Designing a minibinder for an HPr family phosphocarrier protein

The target is an HPr family phosphocarrier protein from Poribacteria bacterium.

Target sequence: MVAKKNIIVSMRIDVKKANRIADVAKGFESKISLQKELMKANAKSIMGVIMLVADEGDELEIIADGVDSDAAIKTLENLISG

Starting binder sequence: SLQERLEELAERAARVVREIVRRAARSRRRAGLERLFEEFARLEQDMVEVVEEMNEEGEEEIDLEEFERDAREEAESAARLARELRRR

The predicted pose of the binder on its target:
């Protein structure tokens, strides 16, 4: 089941934050992507997440496809926007 | 810092990927794409080296093998997208 949500980045995603995001995302069964403009990253990939170059105020779309997609989106939204 | 260096390299790599996508969308010609893919590969290798140093220094623990795999997947994804955009 595919779920999507647009969120606003509350703090720049530095290396430490990217590592945390990837680590948390790995806890879900869903395939999770973060999209900023043309760049789409596997949320479970620290490389992909840091290459988004996401800063405070940027809009991201969280895209989750799996049985736990709603929980994945909620958790990542809290981590990125909270 | 090594974290700042990694972030700088990632920003440069992101710009290279965006340029690959833009050129592939505008033109069927392959000129310039080869150079951009070579630059991306070089930046990926530089990032791997910084991650290796970060692990040695104990700043932030990043799985080096996983990072190398992720870097290859990013390069493959960019190449796939460029091919799809040029097909027209």
């Amino acid at each position: 089941m595919v779920a999507k949500k647009n969120i606003i980045v509350s703090m720049r995603i530095d290396v430490k934050k990217a590592n945390r995001i990837a680590d948390v995302a790995k806890g879900f069964e869903s395939k999770i992507s973060l999209q900023k403009e043309l760049m789409k990253a596997n949320a479970k990939s620290i490389m992909g997440v840091i290459m988004l170059v996401a800063d405070e105020g940027d809009e991201l779309e969280i895209i989750a496809d799996g049985v736990d997609s709603d929980a994945a989106i909620k958790t990542l939204e809290n981590l990125i926007s909270g | 810092s090594l974290q700042e260096r990694l972030e700088e390299l990632a920003e440069r790599a992101a710009r290279v990927v965006r340029e690959i996508v833009r050129r592939a969308a505008r033109s069927r010609r392959r000129a310039g794409l080869e150079r951009l893919f070579e630059e991306f590969a070089r930046l990926e290798q530089d990032m791997v080296e910084v991650v290796e140093e970060m692990n040695e220094e104990g700043e932030e623990e990043i799985d080096l093998e996983e990072f190398e795999r992720d870097a290859r997947e990013e390069a493959e994804s960019a190449a796939r997208l460029a091919r799809e955009l040029r097909r027209r």

Every structure and every shift in binding described here is predicted, not measured.

The first design changes binder Arg18 to Ile in helix 1 and Glu44 to Gln in helix 2, where the old residues only graze target Met39 and Met47, respectively. Which is predicted to bind more strongly, this design or the starting one? The new design appears stronger and becomes the baseline. Ile18 and Gln44 now rest against those methionines, whose nonpolar side chains probably prefer uncharged neighbors, although binder Asp70 loses a hydrogen bond to target Ser45.

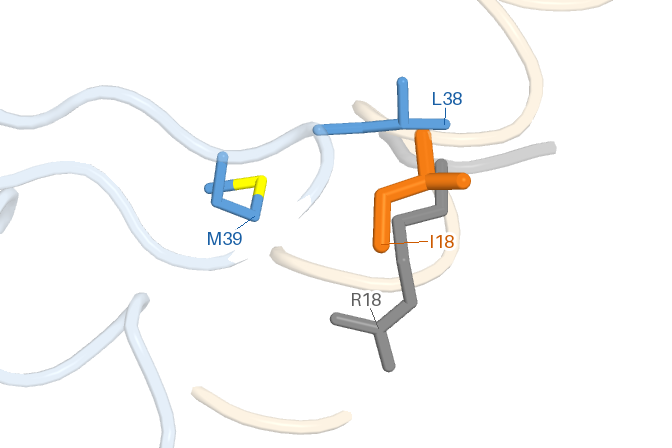
Arg18 to Ile beside target Leu38 and Met39, with the old side chain gray, the new one orange and the target's residues blue. Here and below, any dashes link polar atoms that lie close in one sampled model; the discussion ignores those that don't recur across predictions.

Binder Glu7 forms a salt bridge with target Arg12 and a hydrogen bond to the Val15 backbone. In helix 3, Ala71 touches target Met47, while Glu74 skims that area. How does changing Glu7 to His, Ala71 to Val and Glu74 to Lys affect binding? It is predicted to be far weaker than in the baseline. Val71 keeps its contact and Lys74 reaches target Met39, Lys40 and Met51, but His7 merely leans on Arg12. Losing Glu7's polar bonds is a likely cost.

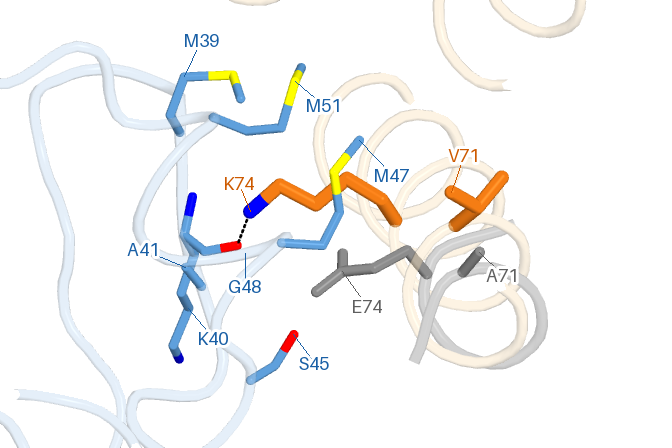
Glu74 to Lys and Ala71 to Val, with target Met39, Lys40, Met47 and Met51.

Binder Ala10 sits against target Ile50 and Met51, Ala14 lies just at the edge of target Met39, Met51 and Val53, and Asp70 touches target Ser45. Is binding worse after changing Ala10 to Ser, Ala14 to Ser and Asp70 to Arg? Yes, it is predicted to be much worse. The binder cannot be placed reliably on the target, so there are no contacts to show which change is responsible.

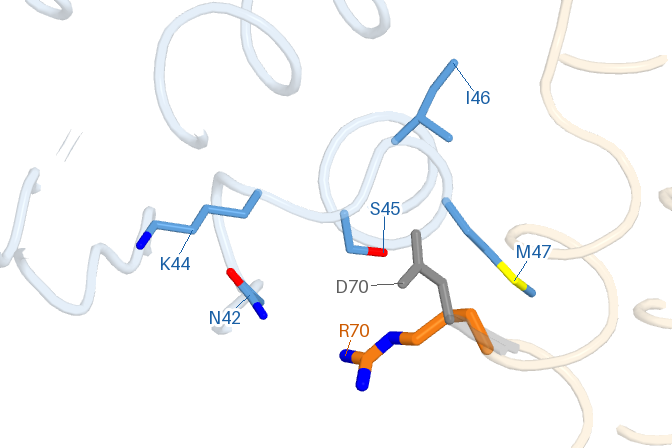
Asp70 to Arg, with target Lys44, Ser45 and Met47.

Now Glu7 changes to Arg and Asp70 to Leu, replacing the binder's partners for target Arg12 and Ser45. Would this be a stronger or a weaker candidate? A far weaker one, by prediction. Leu70 still touches Ser45, and Arg7 finds a salt bridge with target Asp55, but it also puts a positive charge beside Arg12. That repulsion may outweigh the new attraction.

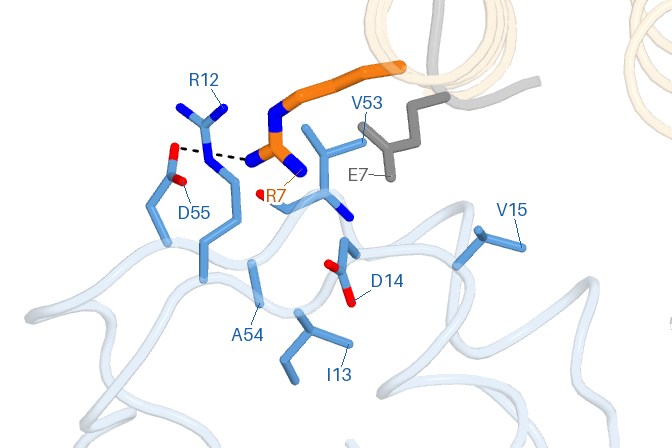
Glu7 to Arg, with target Arg12, Val53 and Asp55.

Binder Glu11 rests on target Val53, Asp70 meets target Ser45, and Glu74 hardly engages the target. What does changing Glu11 to His, Asp70 to Met and Glu74 to Tyr do to affinity? It lowers the predicted affinity sharply. His11 and Met70 keep the same partners, and Tyr74 hydrogen bonds to the target Lys40 backbone, so the contacts do not explain the drop.

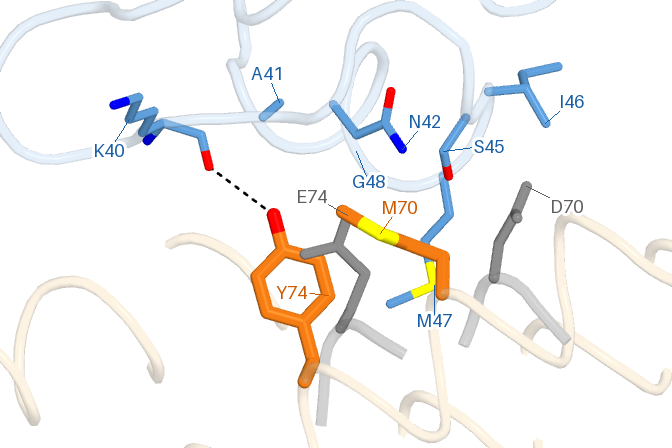
Glu74 to Tyr and Asp70 to Met, with target Lys40, Ser45 and Met47.

In the binder's loop, Glu60 touches target Lys16 and hydrogen bonds to Asn19, while Ile62 lies against target Ile46. Nearby, binder Glu66 forms a salt bridge with target Lys26. Which binds more strongly, the baseline or a design changing Glu60 to Trp, Ile62 to Thr and Glu66 to Val? The baseline, by a wide predicted margin. Trp60 settles on target Val15 and Asn19, but Thr62 and Val66 scarcely reach the target. The lost polar bonds and the lost grip on Ile46 could all contribute.

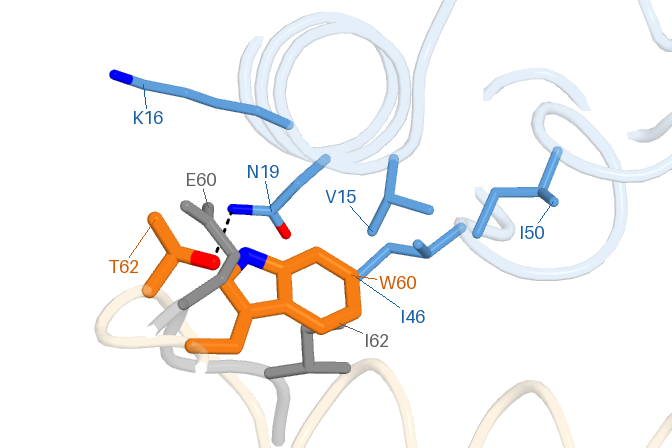
Glu60 to Trp and Ile62 to Thr, with target Val15, Lys16, Asn19 and Ile46.

The next design changes binder Glu7 to Arg, Asp70 to Leu and Glu74 to Phe, removing the acids beside target Arg12 and Ser45. How does it bind compared with the baseline? It is expected to bind far more weakly. No dependable bound arrangement emerges, though reversing the charge next to Arg12 is again a plausible contributor.

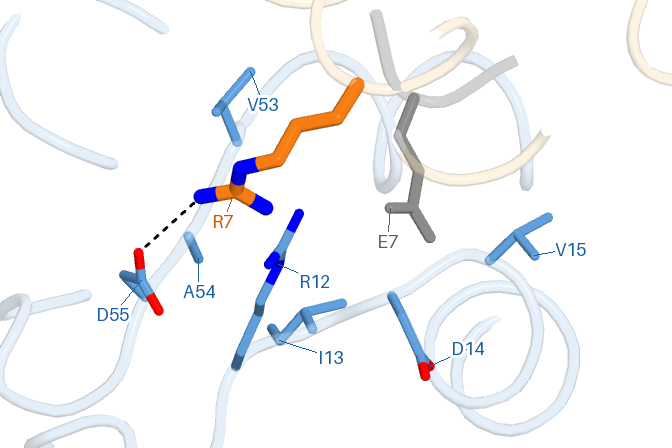
Glu7 to Arg, with target Arg12, Asp14, Val15 and Asp55.

Binder Ala14 only brushes target Met39, Met51 and Val53, whereas Ile18 sits against Met39. Is a design changing Ala14 to Leu and Ile18 to Glu worse at binding? Yes, the prediction is worse. Leu14 reaches Met39 and Val53, but Glu18 holds no lasting contact, binder Val17 leaves Met39, and binder Ala10 leaves target Ile50. Leucine may prop the helix away, and glutamate probably suits this nonpolar patch poorly.

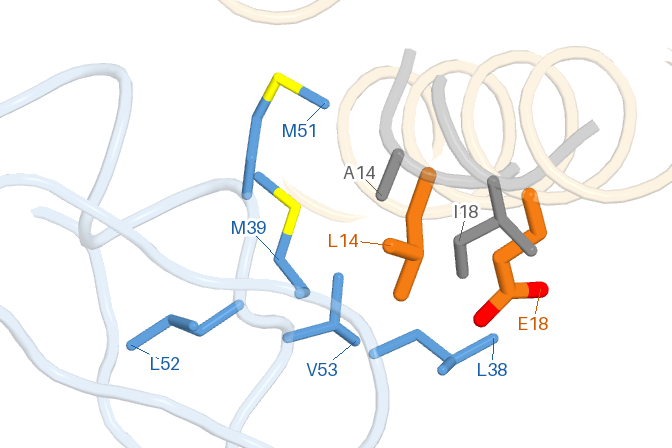
Ala14 to Leu and Ile18 to Glu, with target Met39, Met51 and Val53.

Suppose binder Ala14 changes to Ser, Asp70 to Leu and Glu73 to Pro. The first grazes the patch around target Met51, the second touches target Ser45, and the third has no steady partner. Is the candidate stronger or weaker? Much weaker, in the model. Ser14 hydrogen bonds to the Met51 backbone, Leu70 stays on Ser45, and Pro73 remains out of contact. Proline lacks the backbone NH that a helix uses and may disturb helix 3, and replacing Asp70 may also cost something.

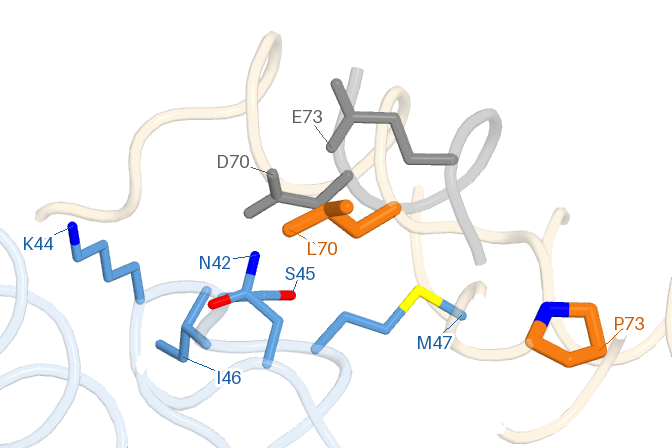
Asp70 to Leu and Glu73 to Pro, with target Lys44, Ser45 and Met47.

Binder Glu11 touches target Val53, and Ala14 makes only glancing contact one turn along the helix. What happens to affinity on changing Glu11 to Met and Ala14 to Phe? The computed affinity falls. Met11 keeps Val53, Phe14 meets target Met39 and binder Ile18 gains target Leu38, but binder Val17 loses Met39. The same loss accompanies Leu14, suggesting that bulk here displaces a useful neighbor.

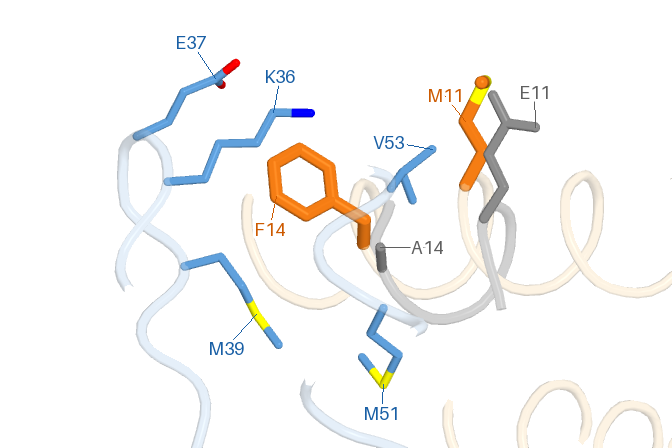
Ala14 to Phe and Glu11 to Met, with target Met39, Met51 and Val53.

Binder Ala10 contacts target Ile50 and Met51, Gln44 contacts target Met47, and Asp70 contacts target Ser45. With Ala10 changed to Tyr, Gln44 to Asn and Asp70 to Ser, does the new design or the baseline bind more strongly? Neither, as the predictions are about equal, and the baseline stays. Tyr10 lies on target Ile50 and Val53, the shorter Asn44 nearly lets go of Met47, and Ser70 keeps Ser45 while hydrogen bonding to the target Met47 backbone. Gains and losses may cancel.

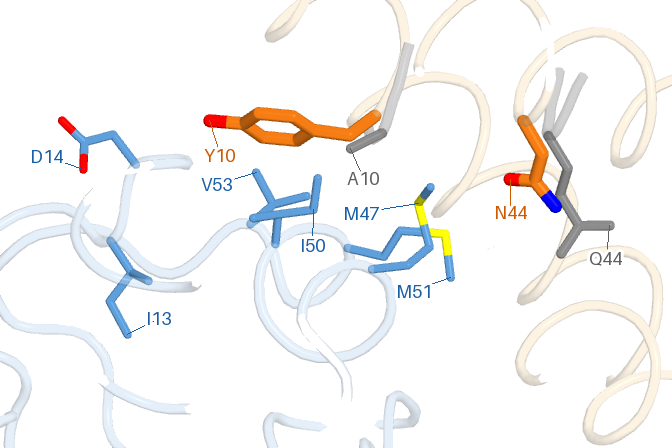
Ala10 to Tyr and Gln44 to Asn, with target Met47, Ile50, Met51 and Val53.

Along binder helix 1, Gln3 grazes target Val15, Ala10 rests on target Ile50 and Met51, and Ala14 just reaches Met51. How does a design changing Gln3 to Lys, Ala10 to Gly and Ala14 to Ser compare with the baseline? It is predicted to bind more tightly, and all three changes are kept. Lys3 lies against Val15, Gly10 makes little contact, and Ser14 touches Met51 and hydrogen bonds to its backbone. Binder Val17 also gains Met51, perhaps because the helix seats more snugly. Ser14 appears in two much weaker designs too, so any benefit from it does not guarantee a gain.

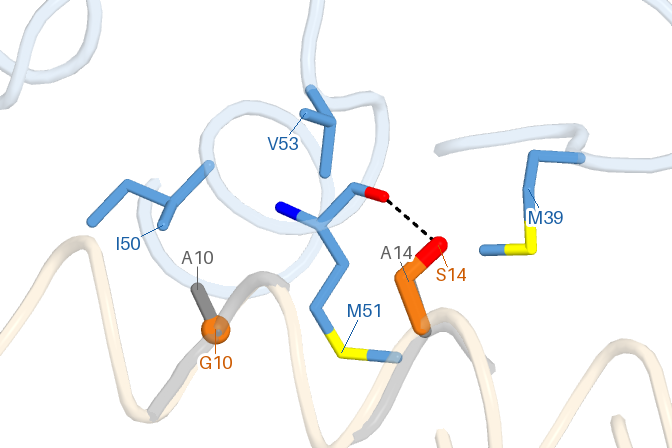
Ala14 to Ser and Ala10 to Gly, with target Met39, Ile50, Met51 and Val53.

Binder Glu11 touches target Val53, while Val21 and Ala41 have no regular contact with the target. Would changing Glu11 to Arg, Val21 to Ile and Ala41 to Arg give a stronger or a weaker candidate? A stronger one, by prediction, and it becomes the baseline. Arg11 keeps Val53, Ile21 reaches target Leu38, and Arg41 stays out of contact. Extending the nonpolar interface may help, but that cannot be separated from the shift in charge.

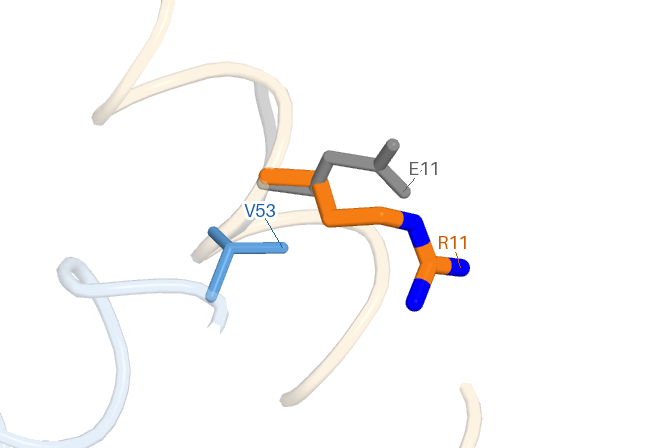
Glu11 to Arg, with target Val53.

In binder helix 3, Phe67 covers target Ile46 and Met47, and Ala71 touches the same methionine. What does changing Phe67 to Met and Ala71 to Trp do to affinity? The predicted affinity drops steeply. Met67 retains only target Met47, while Trp71 spreads over it and target Met51. Binder Gln44 loses its contact, and Glu74 loses a hydrogen bond that it makes to target Ser45 in the current baseline. Uncovering Ile46 and crowding the area with tryptophan are both plausible causes.

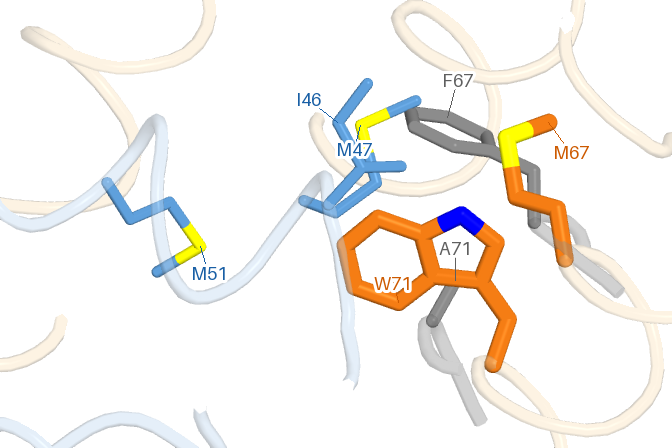
Phe67 to Met and Ala71 to Trp, with target Ile46, Met47 and Met51.

Binder Lys3 touches target Val15, Glu7 pairs with target Arg12, and Glu60 hydrogen bonds to target Asn19. Is binding worse after changing Lys3 to Arg, Glu7 to Arg and Glu60 to Tyr? Yes, it is modelled as worse. Arg3 has no stable partner, and Tyr60 trades the hydrogen bond for contact with target Val15 and Lys16. Arg7 bonds to target Asp55 and the backbones of Ile13 and Ala54, yet again sits beside Arg12. That repulsion may matter, as may binder Val17 and Ile18 slipping off target Met39.

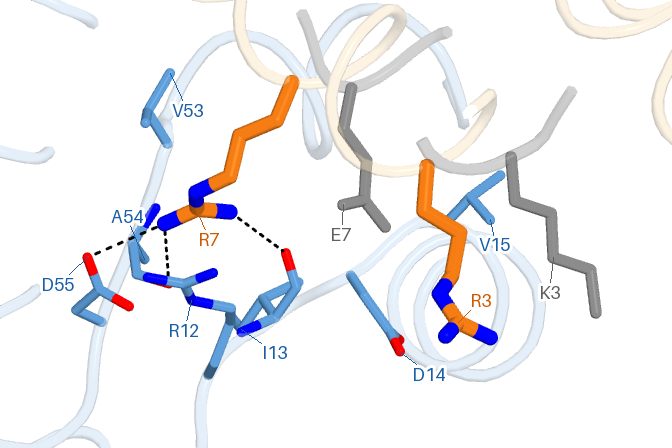
Glu7 to Arg and Lys3 to Arg, with target Arg12, Val15 and Asp55.

Binder Leu6 nestles against target Val15 and Ile50, and Ala13 against target Met51. How does binding compare when Leu6 changes to Trp and Ala13 to Lys? It is predicted to be far weaker than in the baseline. The model finds no trustworthy placement, so it is only a guess that a large ring and a long charged chain fit these nonpolar sites badly.

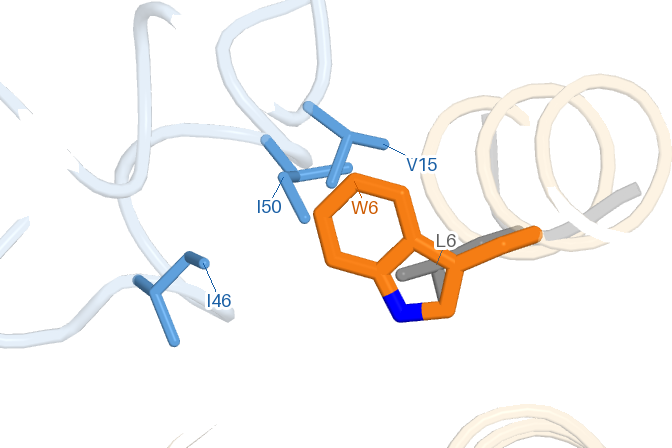
Leu6 to Trp, laid onto the baseline's pose, with target Val15, Ile46 and Ile50.

Binder Ser14 and Phe40 both touch target Met51, with the serine also bonding to its backbone. Does changing Ser14 to Phe and Phe40 to Gln make a stronger or a weaker candidate? The prediction is much weaker. Phe14 touches target Lys36, Glu37, Met39, Met51 and Leu52, but the hydrogen bond is gone, and binder Gln40 and Val17 are both off Met51. Broad contact from one ring apparently cannot replace the close fit around that methionine.

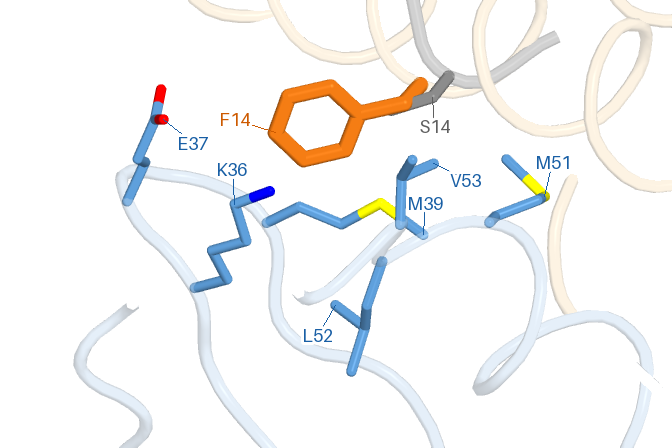
Ser14 to Phe, with target Lys36, Glu37, Met39, Met51 and Leu52.

Binder Ala13, Ile18 and Ala71 touch target Met51, Met39 and Met47, respectively. What becomes of affinity on changing Ala13 to Met, Ile18 to Trp and Ala71 to Val? It is computed to fall greatly. Met13 and Val71 keep their partners, while Trp18 moves to target Leu38. Binder Ile21, Phe40 and Gln44 lose their contacts, suggesting that the larger side chains push their neighbors aside.

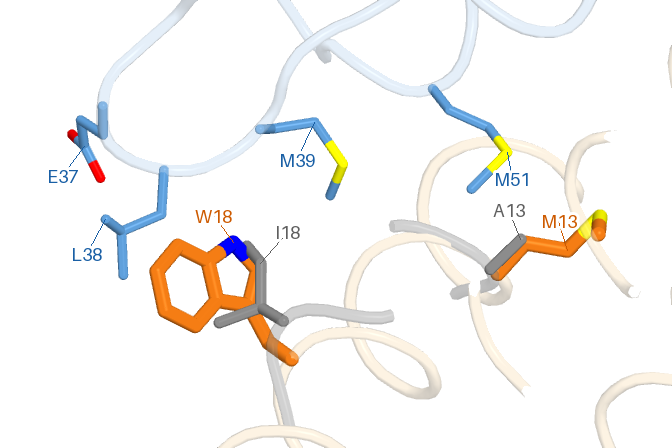
Ile18 to Trp and Ala13 to Met, with target Leu38, Met39 and Met51.

The best design overall carries Gln3 to Lys, Ala10 to Gly, Glu11 to Arg, Ala14 to Ser, Arg18 to Ile, Val21 to Ile, Ala41 to Arg and Glu44 to Gln. It is predicted to bind far better than the starting binder, and its interface is modelled with confidence.

Final binder sequence: SLKERLEELGRRASRVVIEIIRRAARSRRRAGLERLFEEFRRLQQDMVEVVEEMNEEGEEEIDLEEFERDAREEAESAARLARELRRR

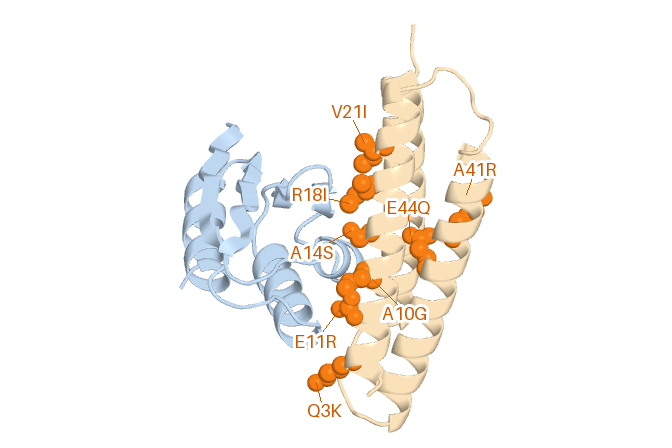
The whole final complex, with the target pale blue, the binder pale orange and the side chains that differ from the start shown as orange spheres.

Because the changes come in groups, the preferences of single positions are inferences. The predictions favor a close, largely nonpolar fit around the target's methionines. Binder Ala13, Val17 and Phe40 surround target Met51, binder Val17 and Ile18 cover target Met39, and binder Gln44, Met47, Phe67 and Ala71 enclose target Met47. At the edges, binder Leu6 meets target Val15 and Ile50, Ile21 meets target Leu38, and Ile62 meets target Ile46. Binder position 14 does best with a small residue such as serine, which can bond to the target backbone. Position 10 is less clear, with glycine in the best design and tyrosine tolerated in another.

Around this core, the predictions favor glutamates at binder positions 7, 60, 66 and 74, facing target Arg12, Asn19, Lys26 and Ser45, respectively, and a short polar residue, Asp or Ser, at 70. Lys3 and Arg11 are accommodated against target Val15 and Val53. The predictions argue against positive charge at binder position 7, charge at 18, proline within helix 3, loss of the phenylalanines at 40 and 67, and extra bulk at 6, 13, 14, 18 or 71, where a new contact often comes at a neighbor's expense.